Designing a minibinder for a putative quinol monooxygenase

How can a small protein grip a surface where oily isoleucines lie among charged glutamates and lysines? Covering hydrocarbon is generally favourable, but taking water away from a charge is costly unless a polar partner replaces it. A site on a putative quinol monooxygenase from Zooshikella poses this problem.

Target sequence: MKNIIVIAKVESLPEHLEYIQSELLKLVTASRQDTGVIKYDLHQNINNPCQFVFYEIWESEALLEEHEKQEHLKAFIKNTEQKLKSIEIEKLHKVEA

Starting binder, 92 residues: RTIRVRHRRGDVEIELEADDDDVYLTIRRDGRRRRGRVLSLRVVDDDDDDDDDPYVRVFAFVYLGNIGRLINLPFPREYRDEIEELEDLLDQ

None of these binders has been made or assayed, so every structure and binding effect is a prediction. Each candidate is built from the current lead and compared with it. The starting design, which has no reliable placement on the target, is the first lead.

How does candidate 1, R37Y/R42H/F59H/Y63K, rate as a modification to the binder?

Result: Harmful, by prediction. These substitutions exchange basic and aromatic side chains on binder strands 4 and 5. Neither version docks convincingly, so contacts cannot explain the decline, and the starting design stays.

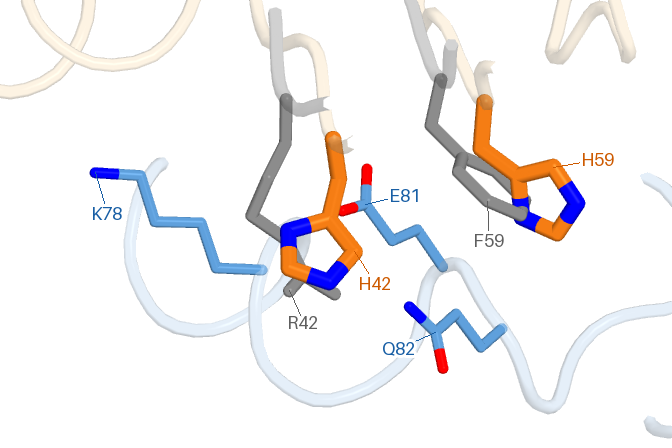
R42H and F59H are shown with target K78, E81 and Q82, with old side chains gray, new ones orange and target residues blue. Each close-up shows one of several predicted models, with close polar atoms joined by dashes; the text counts only contacts that most of the models share.

What is the verdict on candidate 2, I67V?

Result: Neutral, with predicted binding about unchanged. The smaller valine on strand 6 rests against target E88, although it offers nothing to complement that charge. The substitution is not kept.

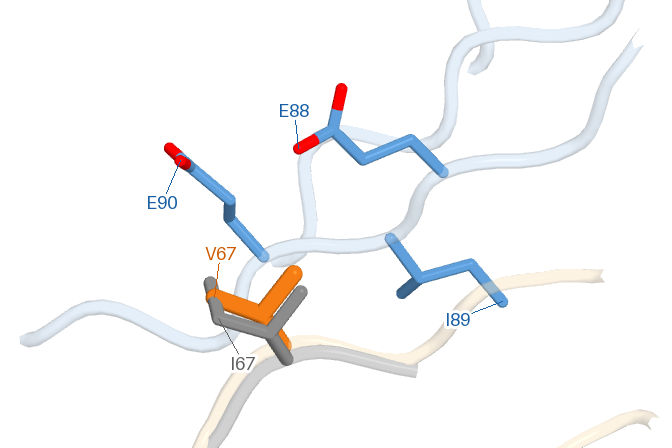
I67V is shown with target E88, I89 and E90.

What is the expected binding consequence of candidate 3, F59L/Y63W/N66F/L70I?

Result: Decline. The changes span strands 5 and 6 and the loop between them, where a polar amide gives way to an aromatic ring. The binder still has no dependable placement, so the cause is unclear and the lead stands.

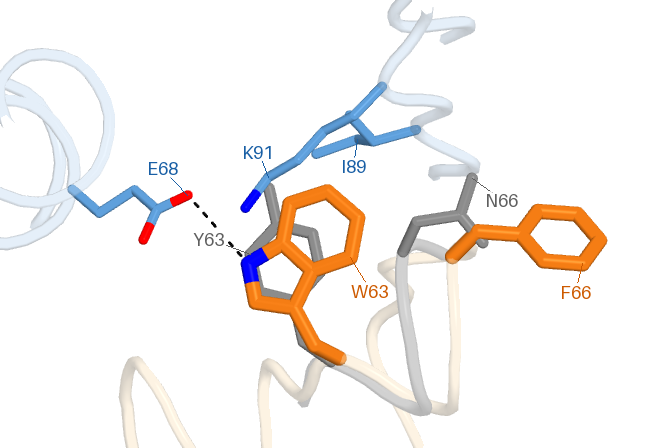
Y63W and N66F are shown with target E68, I89 and K91.

Could candidate 4, I67R/L90A, boost affinity for the target?

Result: Yes, it is predicted to. The binder now has a defined placement, with R67 on strand 6 lying against target E90 and forming a salt bridge to it. Binder A90, in the helix, makes no lasting contact. Charge pairing is the plausible explanation, though neither substitution is tried alone. Both are carried forward.

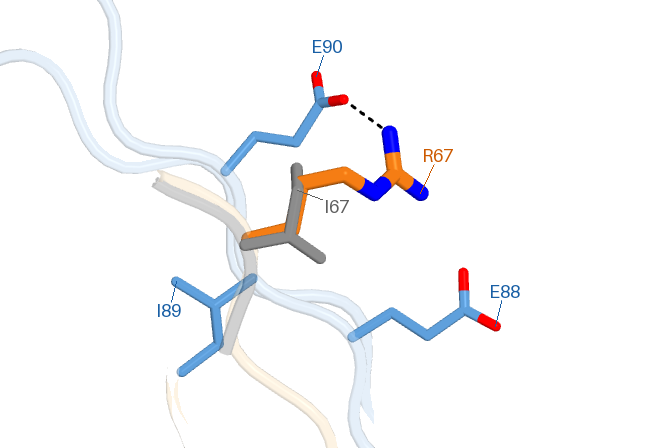
I67R is shown with target E88, I89 and E90.

Does candidate 5, F61L, impair binding?

Result: No, modelled binding improves. Phenylalanine on strand 5 contacts target I77 and I89, whereas leucine keeps only I77. A smaller hydrophobic group may fit more comfortably, but the contacts alone do not explain the gain. F61L joins the current lead.

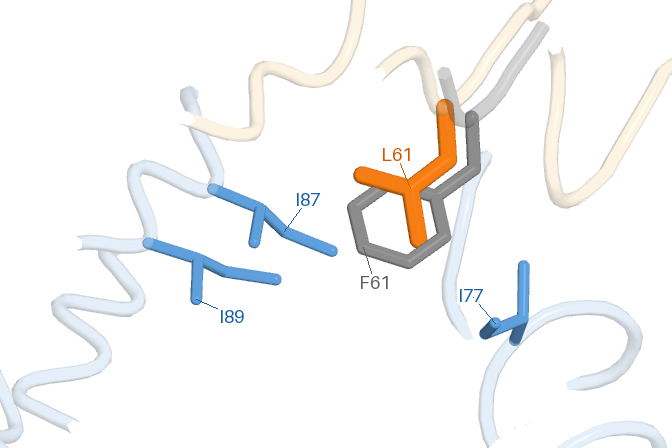
F61L is shown with target I77, I87 and I89.

How does candidate 6, N66E, rate?

Result: Most likely harmful to binding, as computed. The loop asparagine hydrogen-bonds to the backbone of target K91 through both its main chain and its side chain. Glutamate merely grazes target I89, E90 and K91. Its carboxylate cannot donate a hydrogen bond as the amide can, which may explain the loss. N66 stays.

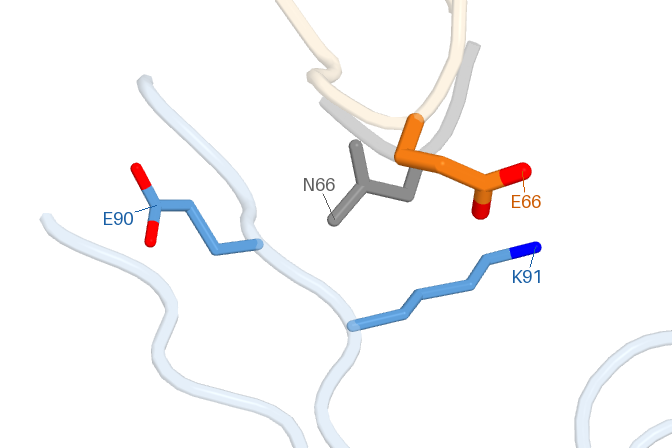
N66E is shown with target E90 and K91.

What is the verdict on candidate 7, V44A/Q92L?

Result: Unfavourable, with weaker predicted binding. Loop residue V44 sits against target Q82, which alanine hardly reaches, while the binder's last residue only brushes target K74 in either form. Binder N66 also loses its hydrogen bonds to target K91, and binder R69 its salt bridge to E88. Neither substitution can be singled out, and both are dropped.

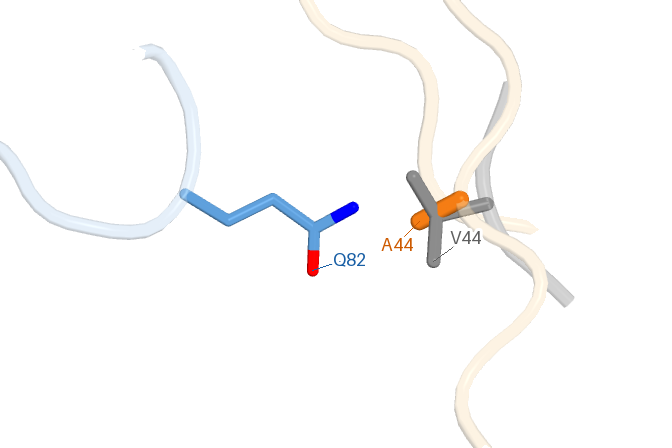
V44A is shown with target Q82.

Which word describes the predicted effect of candidate 8, F59G?

Result: Decline. The ring on strand 5 lies against target E81 and Q82, and glycine leaves no steady contact. Binder V44 also loses touch with Q82, and binder R37 approaches the like charge of target K91. In this arrangement the ring appears to help seat the binder, and the current lead keeps it.

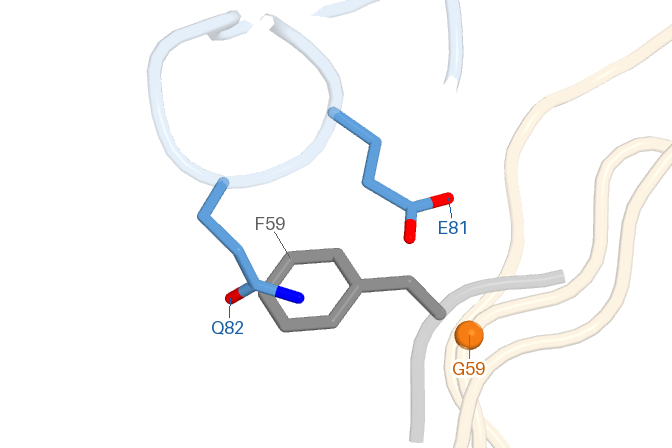
F59G is shown with target E81 and Q82.

Could candidate 9, L39T, strengthen binding?

Result: Yes, stronger binding is expected. Leucine on strand 4 presses against target E68, while threonine makes no persistent contact. Binder L61 moves from target I77 to I89, binder N66 settles against K91, and binder Y63 loses a hydrogen bond to E68. Withdrawing hydrocarbon from a carboxylate may help, though these mixed changes leave the cause uncertain. L39T is kept.

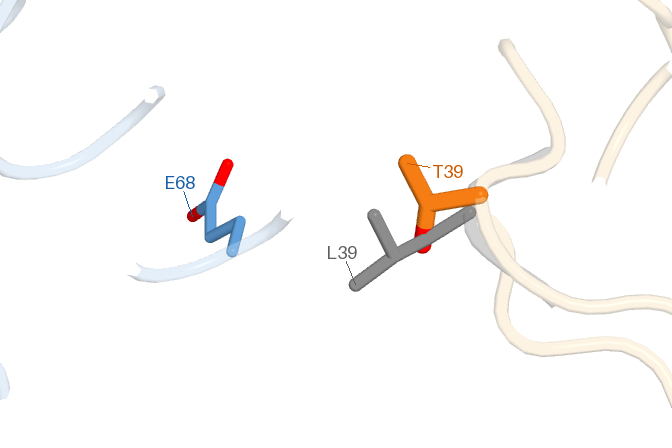
L39T is shown with target E68.

Does candidate 10, F59H/Y63Q/R67V/R69Y, impair binding?

Result: Yes, predicted binding is severely impaired. On strand 5 of the lead, F59 covers target E81 and Q82, and Y63 covers I89 and K91. On strand 6, R69 forms a salt bridge with target E88, while R67 by now only skims I89 and E90. The candidate cannot be placed reliably, perhaps because it gives up packing and positive charge together. It is discarded.

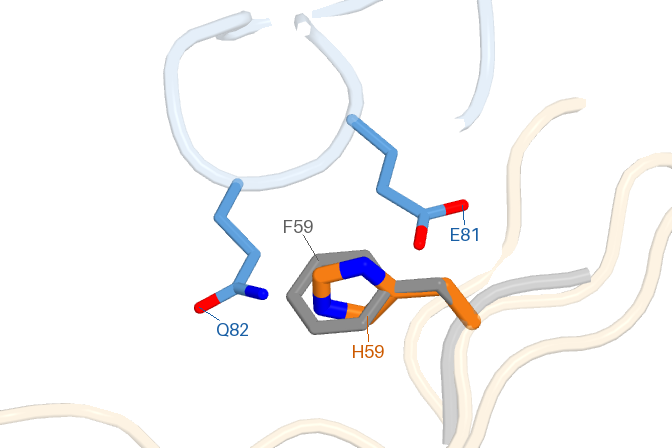
F59H is shown with target E81 and Q82, with the variant overlaid on the earlier design's pose.

How does candidate 11, D45P/Y79D, rate?

Result: Harmful, according to the prediction. Neither loop position 45 nor helix position 79 keeps contact with the target, before or after. An effect on the binder's own fold is possible, but the contacts give no answer. The lead is unchanged.

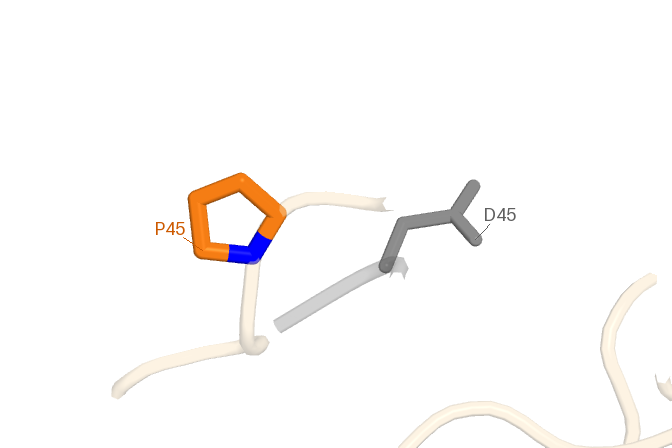
D45P is shown with the old binder overlaid on the new pose and no target residue near enough to draw.

What is the verdict on candidate 12, V44T/F59L?

Result: Very unfavourable, with much weaker computed binding. In the lead, V44 and F59 both rest on target Q82, and F59 also reaches E81. With both replaced, no trustworthy placement remains, which suggests that this patch helps anchor the current lead. Neither change is kept.

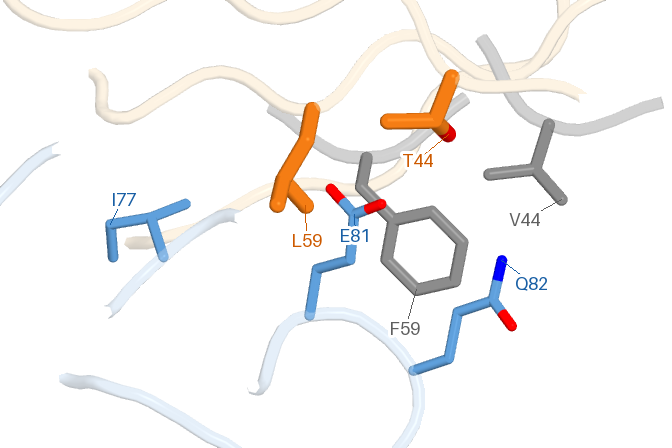
F59L and V44T are shown with target I77, E81 and Q82.

What is the predicted consequence of candidate 13, R42V/V44T/F59G/P74T?

Result: Improvement. The binder shifts on the target. On strand 4, R42 gives up contact with target K78 and a salt bridge to E81, and its replacement valine nestles against K74 and I77. T44 trades target Q82 for K78 and E81, hydrogen-bonding to the latter. G59 only grazes target I77, and binder T74 on strand 6, like the proline it replaces, has no steady partner.

Elsewhere, binder R37 gains a salt bridge to target E65, T39 a hydrogen bond to E68, and S40 one to the E68 backbone. Binder L70 loses contact with target E81, and binder D91 loses a backbone hydrogen bond with K74. V44T and F59G each appear in poorer candidates, so their value probably depends on the new arrangement. All four substitutions are carried forward, with no individual credit.

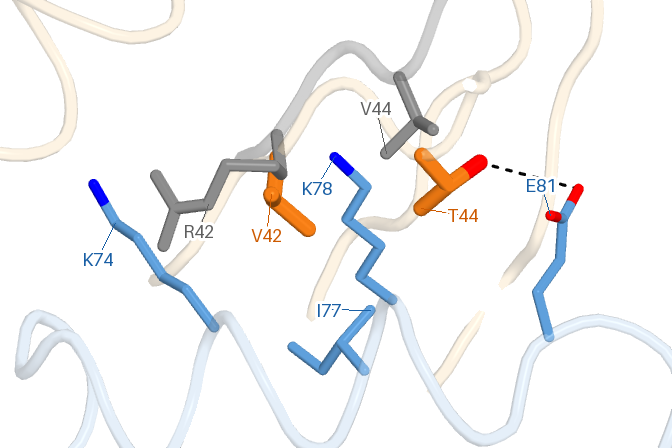
R42V and V44T are shown with target K74, I77, K78 and E81, with the old binder overlaid on the new pose.

Could candidate 14, V5A, boost affinity?

Result: No, it is expected to stay level. Neither side chain at this strand 1 position engages the target, and the substitution is left out.

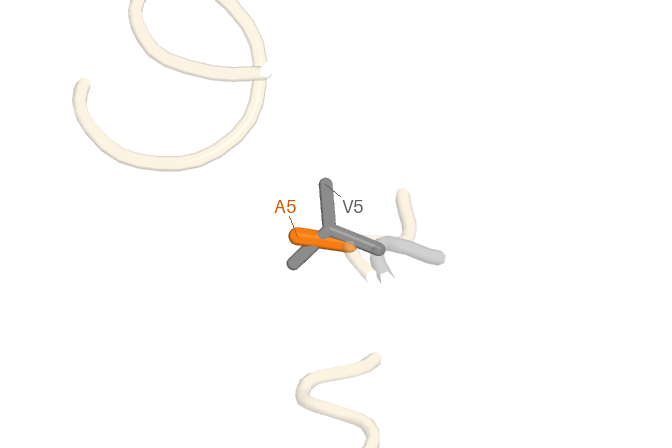
V5A is shown with no target residue near enough to draw.

Does candidate 15, T2R/I3L, impair binding?

Result: No, modelled binding is left about intact. These positions, in the opening loop and strand 1, have no steady target contact in either version. The current lead stands.

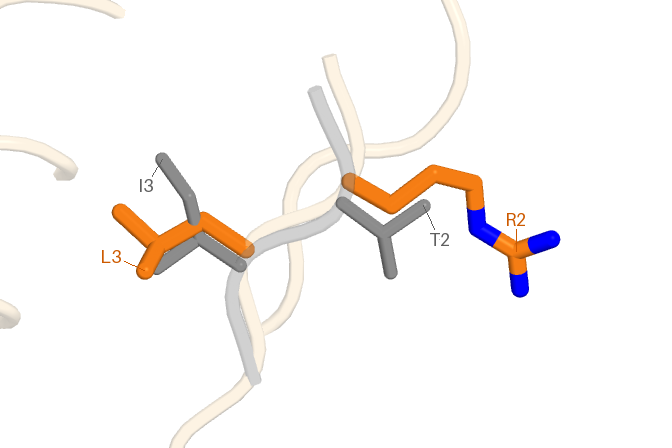
T2R and I3L are shown with no target residue within drawing range.

How does candidate 16, Y63R/L70K, rate?

Result: Very harmful, by prediction. In the lead, Y63 hydrogen-bonds to target E68 and lies against E68, I89 and K91. Arginine finds a salt bridge to target E61 but sits against the positive K91. On strand 6, K70 keeps the backbone hydrogen bond and packing with target I87, yet loses leucine's contact with I77. Binder L61 swaps target E68 for I77, and N66 no longer rests against K91. Charge repulsion and poorer hydrophobic cover may both contribute. Neither substitution is kept.

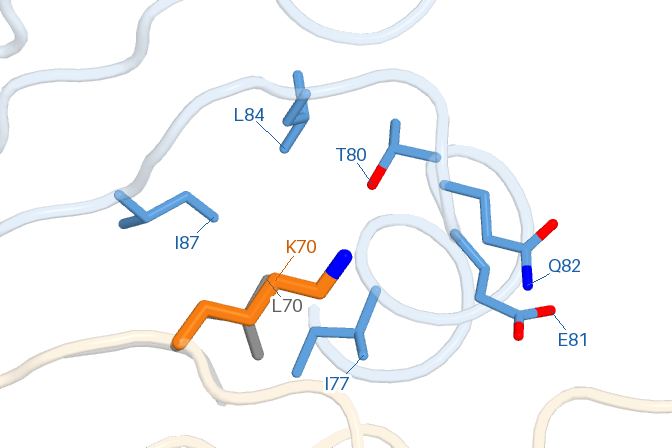
L70K is shown with target residues including I77, L84 and I87.

What is the verdict on candidate 17, Q92W?

Result: Unfavourable, with weaker binding expected. The terminal glutamine makes a backbone hydrogen bond with target K69, whereas tryptophan scarcely touches that residue. The bulky ring may displace the chain end, and Q92 stays.

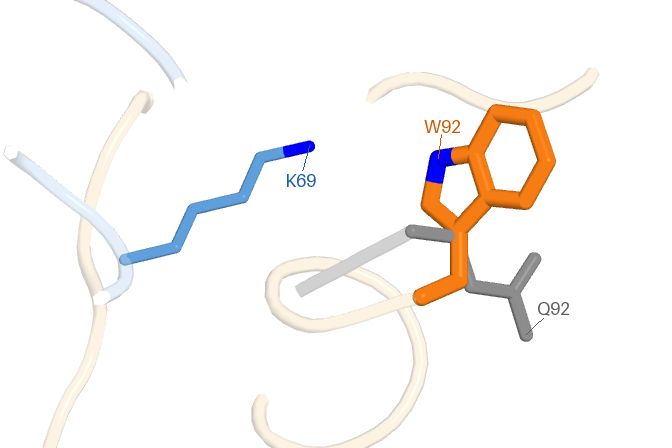
Q92W is shown with target K69.

The best design overall is candidate 13, carrying L39T/R42V/V44T/F59G/F61L/I67R/P74T/L90A. It is predicted to bind far better than the starting design, with a confidently modelled interface.

Final sequence: RTIRVRHRRGDVEIELEADDDDVYLTIRRDGRRRRGRVTSLVVTDDDDDDDDDPYVRVGALVYLGNRGRLINLTFPREYRDEIEELEDLADQ

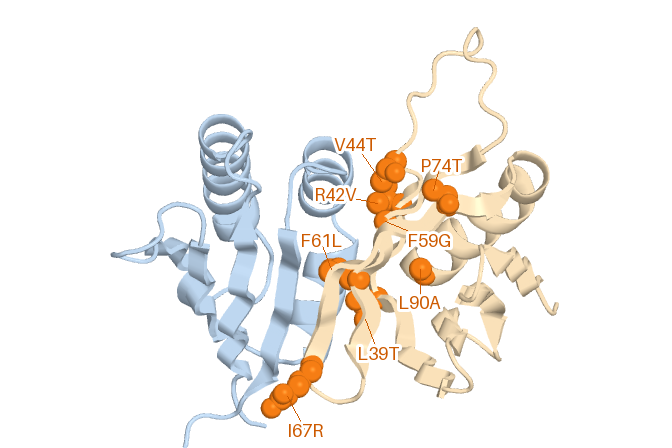
The final complex is shown with the target pale blue, the binder pale orange and side chains that differ from the start as orange spheres.

What, then, does this target want? The predictions favour backbone pairing of binder N66, G68 and L70 with target K91, I89 and I87. They favour moderate hydrophobic side chains at binder 42, 61 and 70 over target I77, I87 and I89, with tyrosine at 63 supplying both packing and a hydrogen bond. Small hydroxyl groups suit binder 39 and 40 beside target E68, and 44 beside E81. Binder arginines 37, 57, 67 and 69 pair with target E65, E81, E90 and E88 respectively, while binder D91 pairs with K74.

The predictions argue against glutamate at binder 66, tryptophan at 92, and positive charges at 63 and 70 together. They also discourage removing the ring at 59 on its own, since its loss is tolerated here only alongside other substitutions that reseat the binder.